Interviewer: How does a binder cover exposed aromatic rings while also satisfying the polar loops and charges beside them?

Designer: That is the problem this site on the MATH domain of mouse TNF receptor-associated factor 4 poses for a 68-residue minibinder. Every structure and binding change here is computed, not measured.

Interviewer: The target sequence is DGVLIWKIGSYGRRLQEAKAKPNLECFSPAFYTHKYGYKLQVSAFLNGNGSGEGTHLSIYIRVLPGAFDNLLEWPFARRVTFSLLDQSDPGLAKPQHVTETFHPDPNWKNFQKPGTWRGSLDESSLGFGYPKFISHQDIRKRNYVRDDAVFIRASV

The starting binder is GRPLTPEERVKRAGFLAELRIFRRNYAAAQRAYRRNPSPEAFQTLITSMRDYGGNILMYQKFLREASQ

In silico complex, binder last:
């Protein structure tokens, strides 16, 4: 239905592992935008990637080869929204999720139909998103981590 | 939108300076990978693409918010 809510448990341990091993990436289950839609997957670097390494949570989304790709319009152009969910007690305050939204740029090759590239790499599988989605400092300012878990929501 | 404030002009200059660096790094990584498609060159390409693209998104968000 175009919404993924992805729980990453054992957050403390996974973060420490990510600090010890460069480029440690977590992957969500794959999901579809809708019936007969695009197949997508979210990923995260708990200790950051690229310009966010060591200081931020990085979040990306990618298009996977899907069962219905020949029926769809390409490049993928659906609006993408990521949220890190605020797990604060709703009786005390309105939740303040960390949210970022983008529209894929049709000139970028990240979202072309899987399998259309020639060469050794299908760039449509390269994820796209935010190397600096939220800093580790800012994660600690609210209950984004609760019961040693975080929830990342992707809406498409 | 409205003219940027002095503080917003400083922030925009910062975004543009970083974007020039990220663009250059991405272009160099693309050339290196075409020349020698190794696992190391692939990782550099992915990282530089994500940095360039992600910082374009943050700049676009800044511009949208400043126009309000």

Each mutant is built on and compared with the parent, the best design so far. Does D51Q/G54M make the binder less effective?

Designer: Yes, far less effective in the prediction. Binder Asp51 originally hydrogen-bonds to target Ser51, and binder Gly54 grazes target Gly129 and Pro131. The mutant cannot be placed reliably, so its contacts offer no explanation. The parent stays.

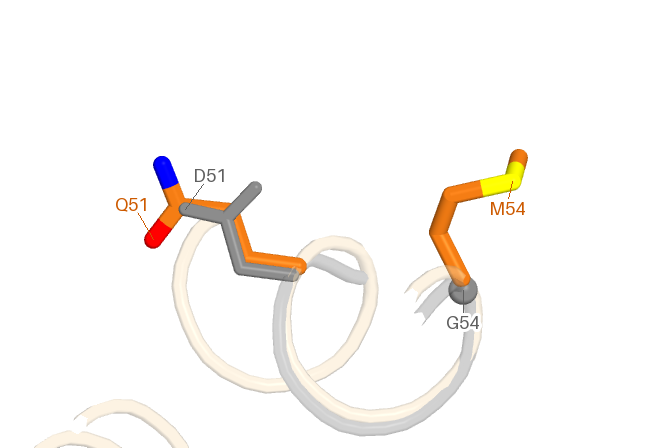
D51Q/G54M, with the old binder overlaid on the new pose: old side chains are gray, new ones orange and target residues blue, though none is near enough to appear here. Only one of the repeated predictions is pictured each time, with dashes for its possible hydrogen bonds; the text goes by what most predictions agree on, which may be fewer bonds.

Interviewer: Could you tell me whether G53H/I56V improves affinity?

Designer: No, predicted affinity is steady. Binder His53 rests against target Trp108 and Phe128, which glycine only brushed, and Val56 keeps isoleucine's contact with that tryptophan. Neither replacement is kept.

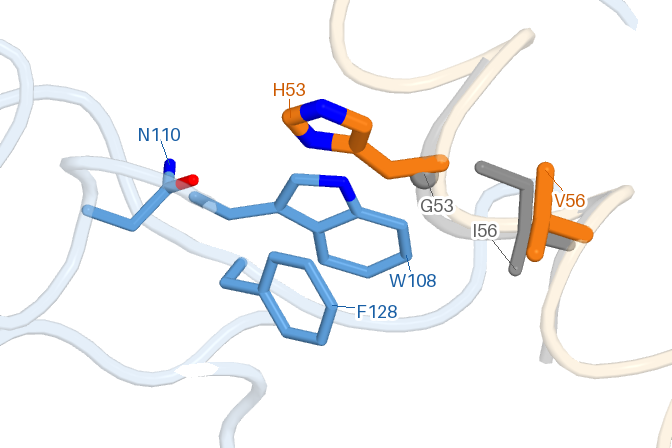
G53H/I56V with target Trp108, Asn110 and Phe128.

Interviewer: Is L45I/R50E favourable or unfavourable?

Designer: Unfavourable, as modelled. Binder position 45 stays marginal. At 50, glutamate trades arginine's salt bridge to target Glu25 for one to target Arg62. Either charge has a like-charged neighbour, so reversal may simply relocate the repulsion.

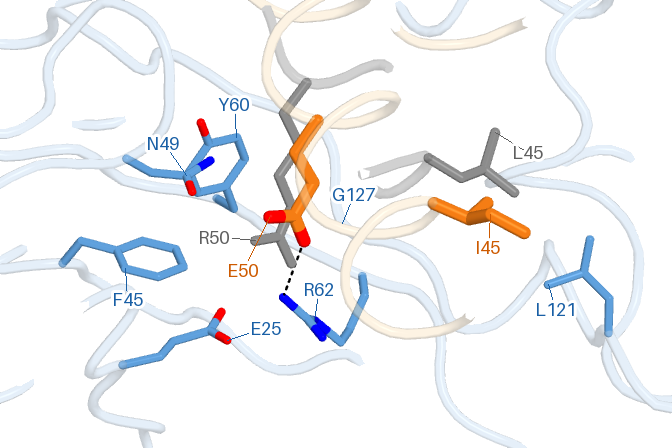
L45I/R50E with target Glu25, Tyr60, Arg62 and Leu121.

Interviewer: Does N25R/F42R weaken the interaction?

Designer: No, the predicted interaction tightens greatly, and this becomes the parent. Binder position 25 has no lasting contact either way, while Arg42 keeps phenylalanine's contact with target Leu121 but loses Leu126. Elsewhere, binder Tyr33, Leu57 and Arg64 gain target Ser120, Gly129 and Thr101, respectively. The benefit may be indirect, and neither replacement can claim it alone.

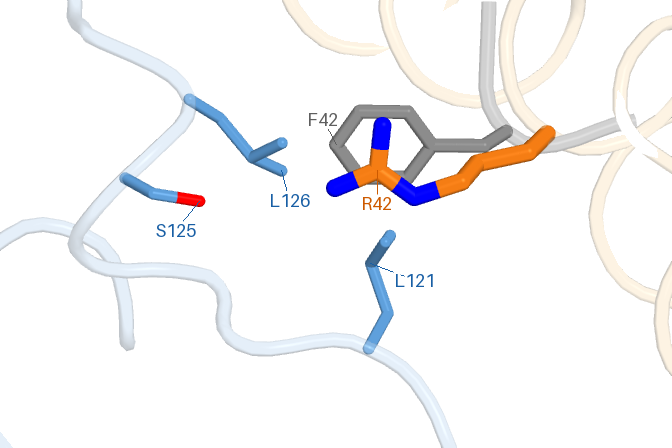
F42R with target Leu121, Ser125 and Leu126.

Interviewer: Does M49N/K61R make the binder less effective?

Designer: No, it is predicted to be equally effective, so the parent stays. Binder Asn49 still touches target Leu126 and adds a hydrogen bond to Asn110, while binder Arg61 preserves the salt bridge to target Glu100. Binder Leu57 loses target Trp108, perhaps offsetting the gains.

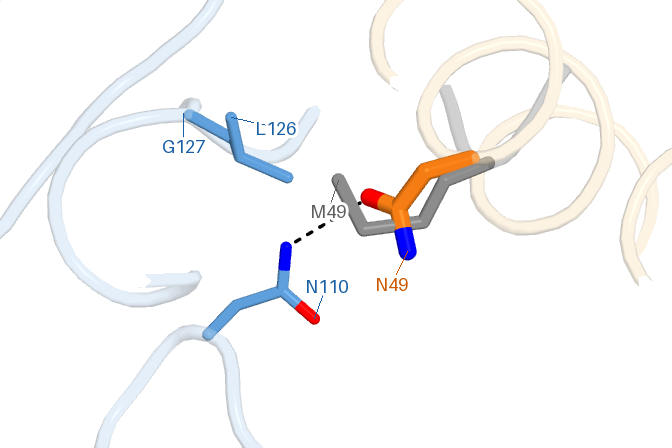
M49N with target Asn110, Leu126 and Gly127.

Interviewer: Does R50W/R64P improve affinity?

Designer: No, computed affinity drops. Binder Trp50 spreads over target Phe45 and Tyr60 but forfeits the Glu25 salt bridge. Binder Pro64 loses the hydrogen bond to target Thr101's backbone and may disturb its own helix. Either could be responsible.

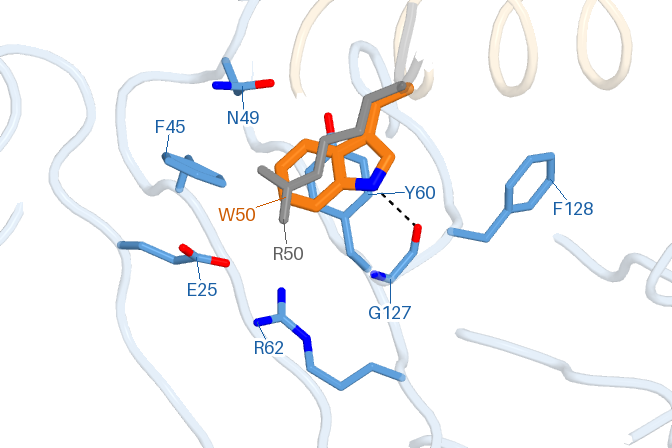
R50W with target Glu25, Phe45, Tyr60 and Gly127.

Interviewer: How would you class Y33V/T47L, favourable or unfavourable?

Designer: Unfavourable in the prediction. Binder Tyr33 lies against target Ser120 and hydrogen-bonds to its backbone, whereas valine hardly reaches it and has no hydroxyl. That loss may matter, although position 47, which skims target Asn49 and Gly50 either way, changes too.

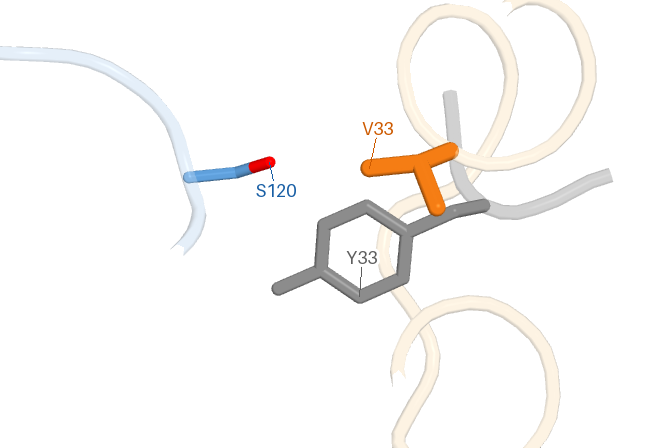
Y33V with target Ser120.

Interviewer: Does R50E/G53M weaken the interaction?

Designer: Yes, the modelled interaction weakens greatly. Binder Glu50 gains a hydrogen bond to target Asn49 but loses arginine's links to Glu25 and the Leu126 backbone. Binder Met53 adds contact with target Trp108 and Phe128, yet binder Leu57 loses that tryptophan, possibly through crowding.

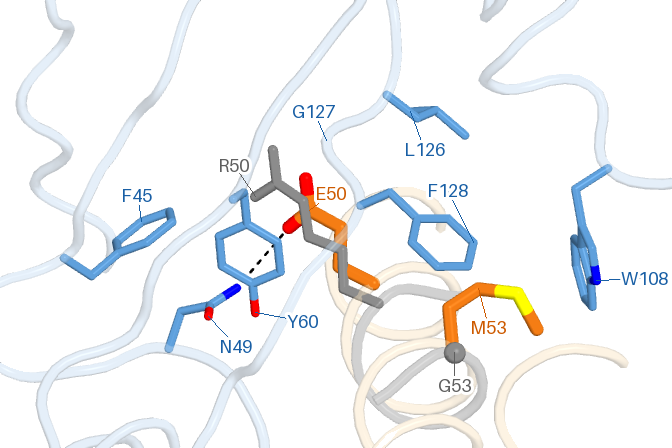
R50E/G53M with target Asn49, Tyr60, Trp108 and Phe128.

Interviewer: Does M49N/R50H leave the binder less effective?

Designer: No, more effective by prediction, making it the new parent. Binder Asn49 hydrogen-bonds to target Asn110. Binder His50 gives up the salt bridge, nestles against target Phe45, Tyr60 and Gly127, and hydrogen-bonds to the target's own Asn49. A compact polar ring plausibly suits this mixed surface. M49N looked neutral alongside K61R, which points toward histidine without isolating it.

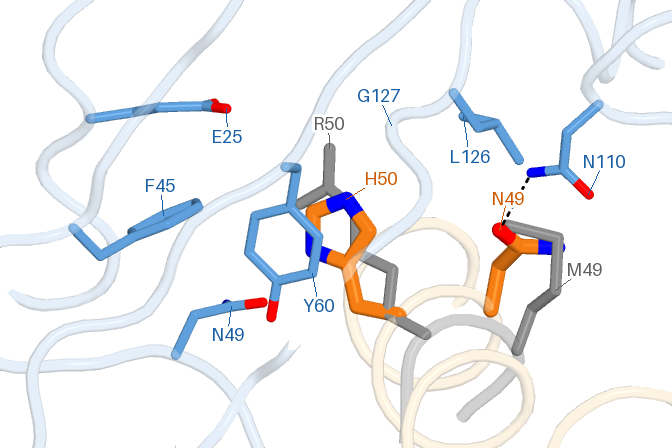
M49N/R50H with target Phe45, Asn49, Tyr60 and Asn110.

Interviewer: Can you tell me whether Q60R improves affinity?

Designer: No, expected affinity holds steady, and the parent stays. Binder Arg60 keeps glutamine's contact with target Trp108, adding a salt bridge to Asp105 and a hydrogen bond to the His103 backbone. The cost of shedding water may cancel these gains.

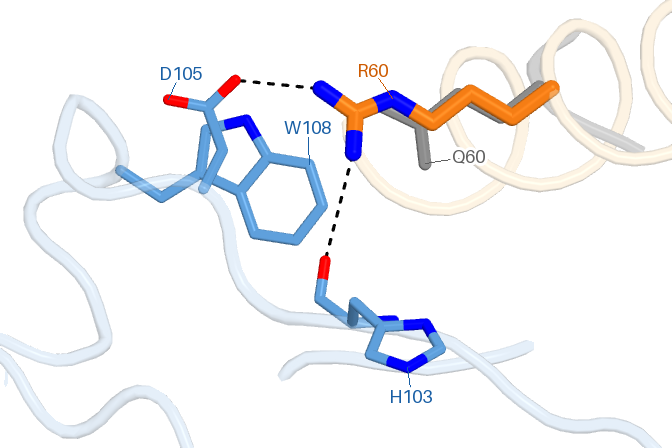
Q60R with target His103, Asp105 and Trp108.

Interviewer: Is H50F favourable or unfavourable?

Designer: Unfavourable, as computed. Phenylalanine retains the contacts with target Phe45, Tyr60 and Gly127 and adds Leu126, but cannot hydrogen-bond to target Asn49. This single replacement suggests that histidine's polarity matters beyond its ring shape.

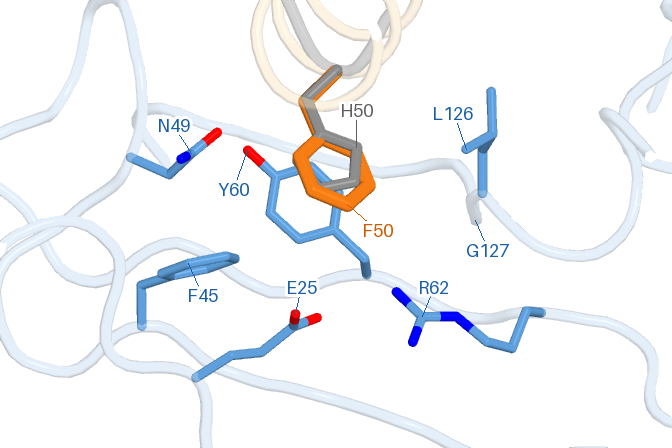
H50F with target Phe45, Asn49, Tyr60 and Leu126.

Interviewer: Does D51S weaken the interaction?

Designer: Yes, the predicted weakening is large. Binder Asp51 fits against target Gly50 and Ser51, hydrogen-bonding to the latter's backbone and side chain. The shorter serine holds no lasting contact, the binder shifts, and its Tyr26 and Gln30 lose hydrogen bonds to target Glu123. Aspartate appears to anchor the pose.

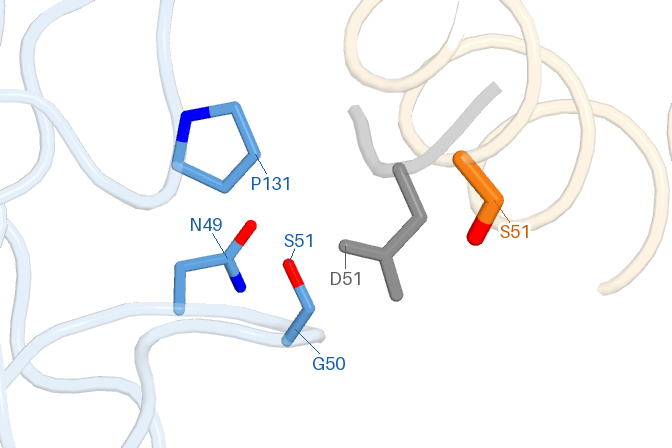
D51S with target Asn49, Gly50, Ser51 and Pro131.

Interviewer: Does I56L render the binder less effective?

Designer: No, slightly more effective in the model, and it becomes the parent. Binder Leu56 reaches target Phe128 as well as the Trp108 that isoleucine touched. Branching farther from the backbone may fit these rings better.

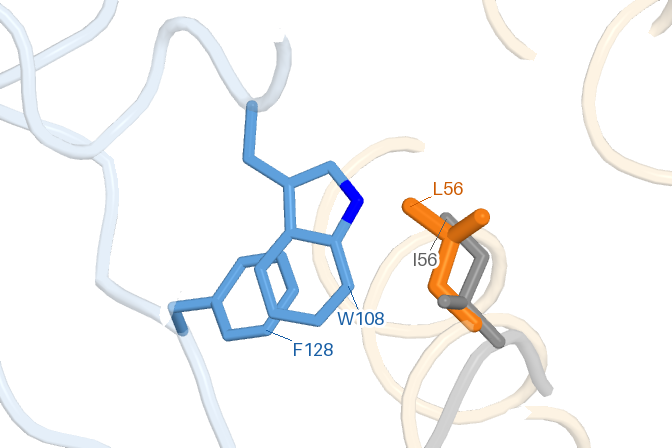
I56L with target Trp108 and Phe128.

Interviewer: Would R34T/N49I improve affinity?

Designer: No, predicted affinity drops slightly. Binder position 34 loses only a glancing contact with target Ser120. Binder Ile49 loses asparagine's hydrogen bond to target Asn110 and its packing against Leu126, the likelier cause, though unproven.

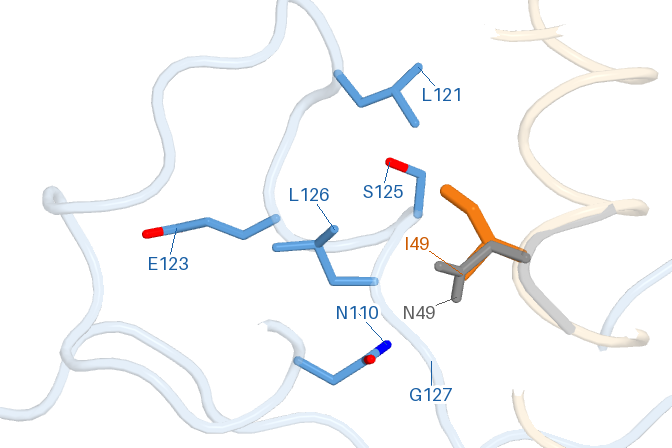
N49I with target Asn110, Leu121 and Leu126.

Interviewer: Is Q43H/H50D favourable or unfavourable for binding?

Designer: Unfavourable, by prediction. Binder His43 adds a hydrogen bond to an existing contact with target Asn23. Binder Asp50 still bonds to target Asn49 but loses Phe45 and the Leu126 backbone, suggesting that this hydrogen bond alone cannot substitute for histidine.

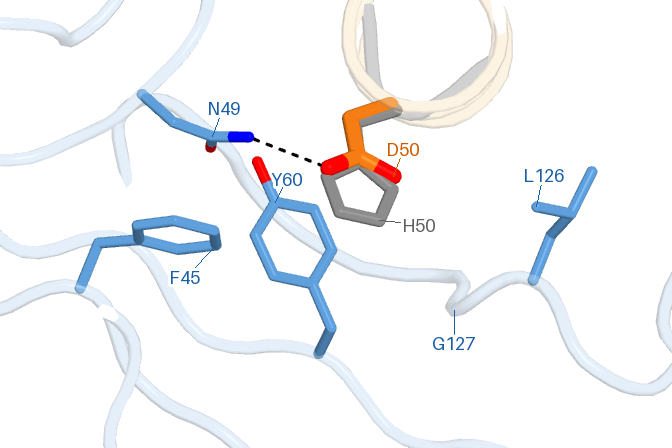
H50D with target Phe45, Asn49, Tyr60 and Leu126.

Interviewer: Does T47K/H50Y weaken the interaction?

Designer: Yes, the computed interaction is far weaker. Binder Lys47 gains a salt bridge to target Glu53, and binder Tyr50 hydrogen-bonds to target Glu25 and Arg62. However, both positions surrender their hydrogen bonds to target Asn49, which the new partners may not repay.

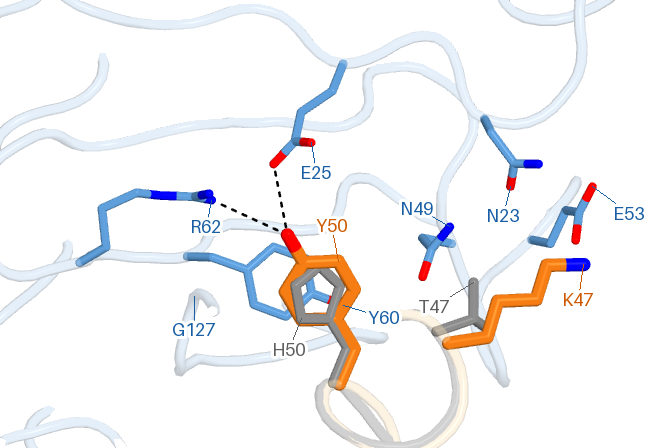
T47K/H50Y with target Glu25, Asn49, Glu53 and Arg62.

Interviewer: Does K61R make the binder less effective?

Designer: No, equally effective as modelled, so lysine stays. Both side chains form a salt bridge with target Glu100, suggesting that charge matters more than shape here.

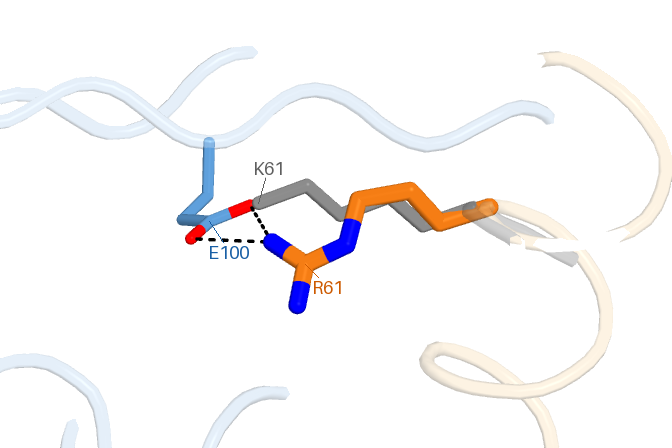
K61R with target Glu100.

Interviewer: Could you say whether H50I/G54S improves affinity?

Designer: No, predicted affinity falls sharply. Binder Ile50 keeps target Tyr60 but loses Phe45 and histidine's hydrogen bonds. Binder Ser54 presses on target Pro131, which glycine only grazed, and binder Leu56 loses both aromatic partners. Lost polarity and crowding could each contribute.

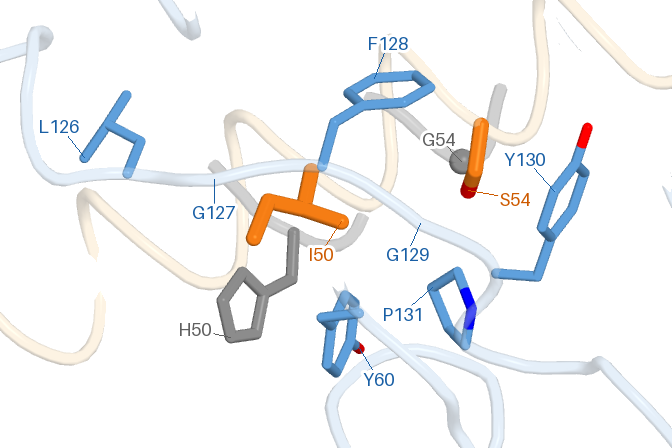
H50I/G54S with target Tyr60, Phe128 and Pro131.

Interviewer: Which design comes out best?

Designer: The one carrying N25R/F42R/M49N/R50H/I56L, predicted to bind far better than the start, with a confidently modelled interface. Its sequence is GRPLTPEERVKRAGFLAELRIFRRRYAAAQRAYRRNPSPEARQTLITSNHDYGGNLLMYQKFLREASQ

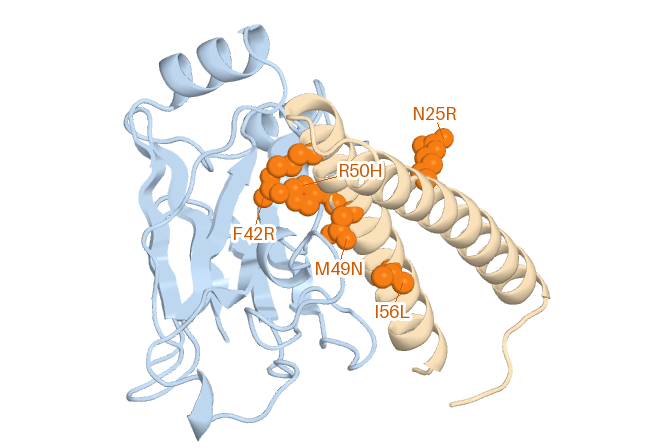
The final complex, with the target pale blue, the binder pale orange and side chains that differ from the start as orange spheres.

Interviewer: What does this target want from a binder?

Designer: The predictions favour a polar centre: binder Asp51 holding the loop at target Ser51, and His50 combining ring contacts with hydrogen bonds. Single replacements support both. Beside them, binder Thr47 and Asn49 hydrogen-bond to target Asn49 and Asn110, respectively.

They also favour hydrophobic cover for target Phe102, Trp108, Phe128 and Tyr130, supplied by binder Leu56, Leu57 and Met58, although the last two are never varied. At the edges, the preferred binder keeps Tyr33 against target Ser120, a positive charge at 61 facing target Glu100, and Arg64 reaching target Thr101. Its Arg25 and Arg42 together bring the largest predicted gain, for unclear reasons.

The predictions argue against shortening binder Asp51 or making position 50 purely hydrophobic. Enlarging Gly54 also looks risky, though that evidence comes only from paired replacements. Extra salt bridges or packing do not by themselves ensure better predicted binding, especially when they displace existing hydrogen bonds.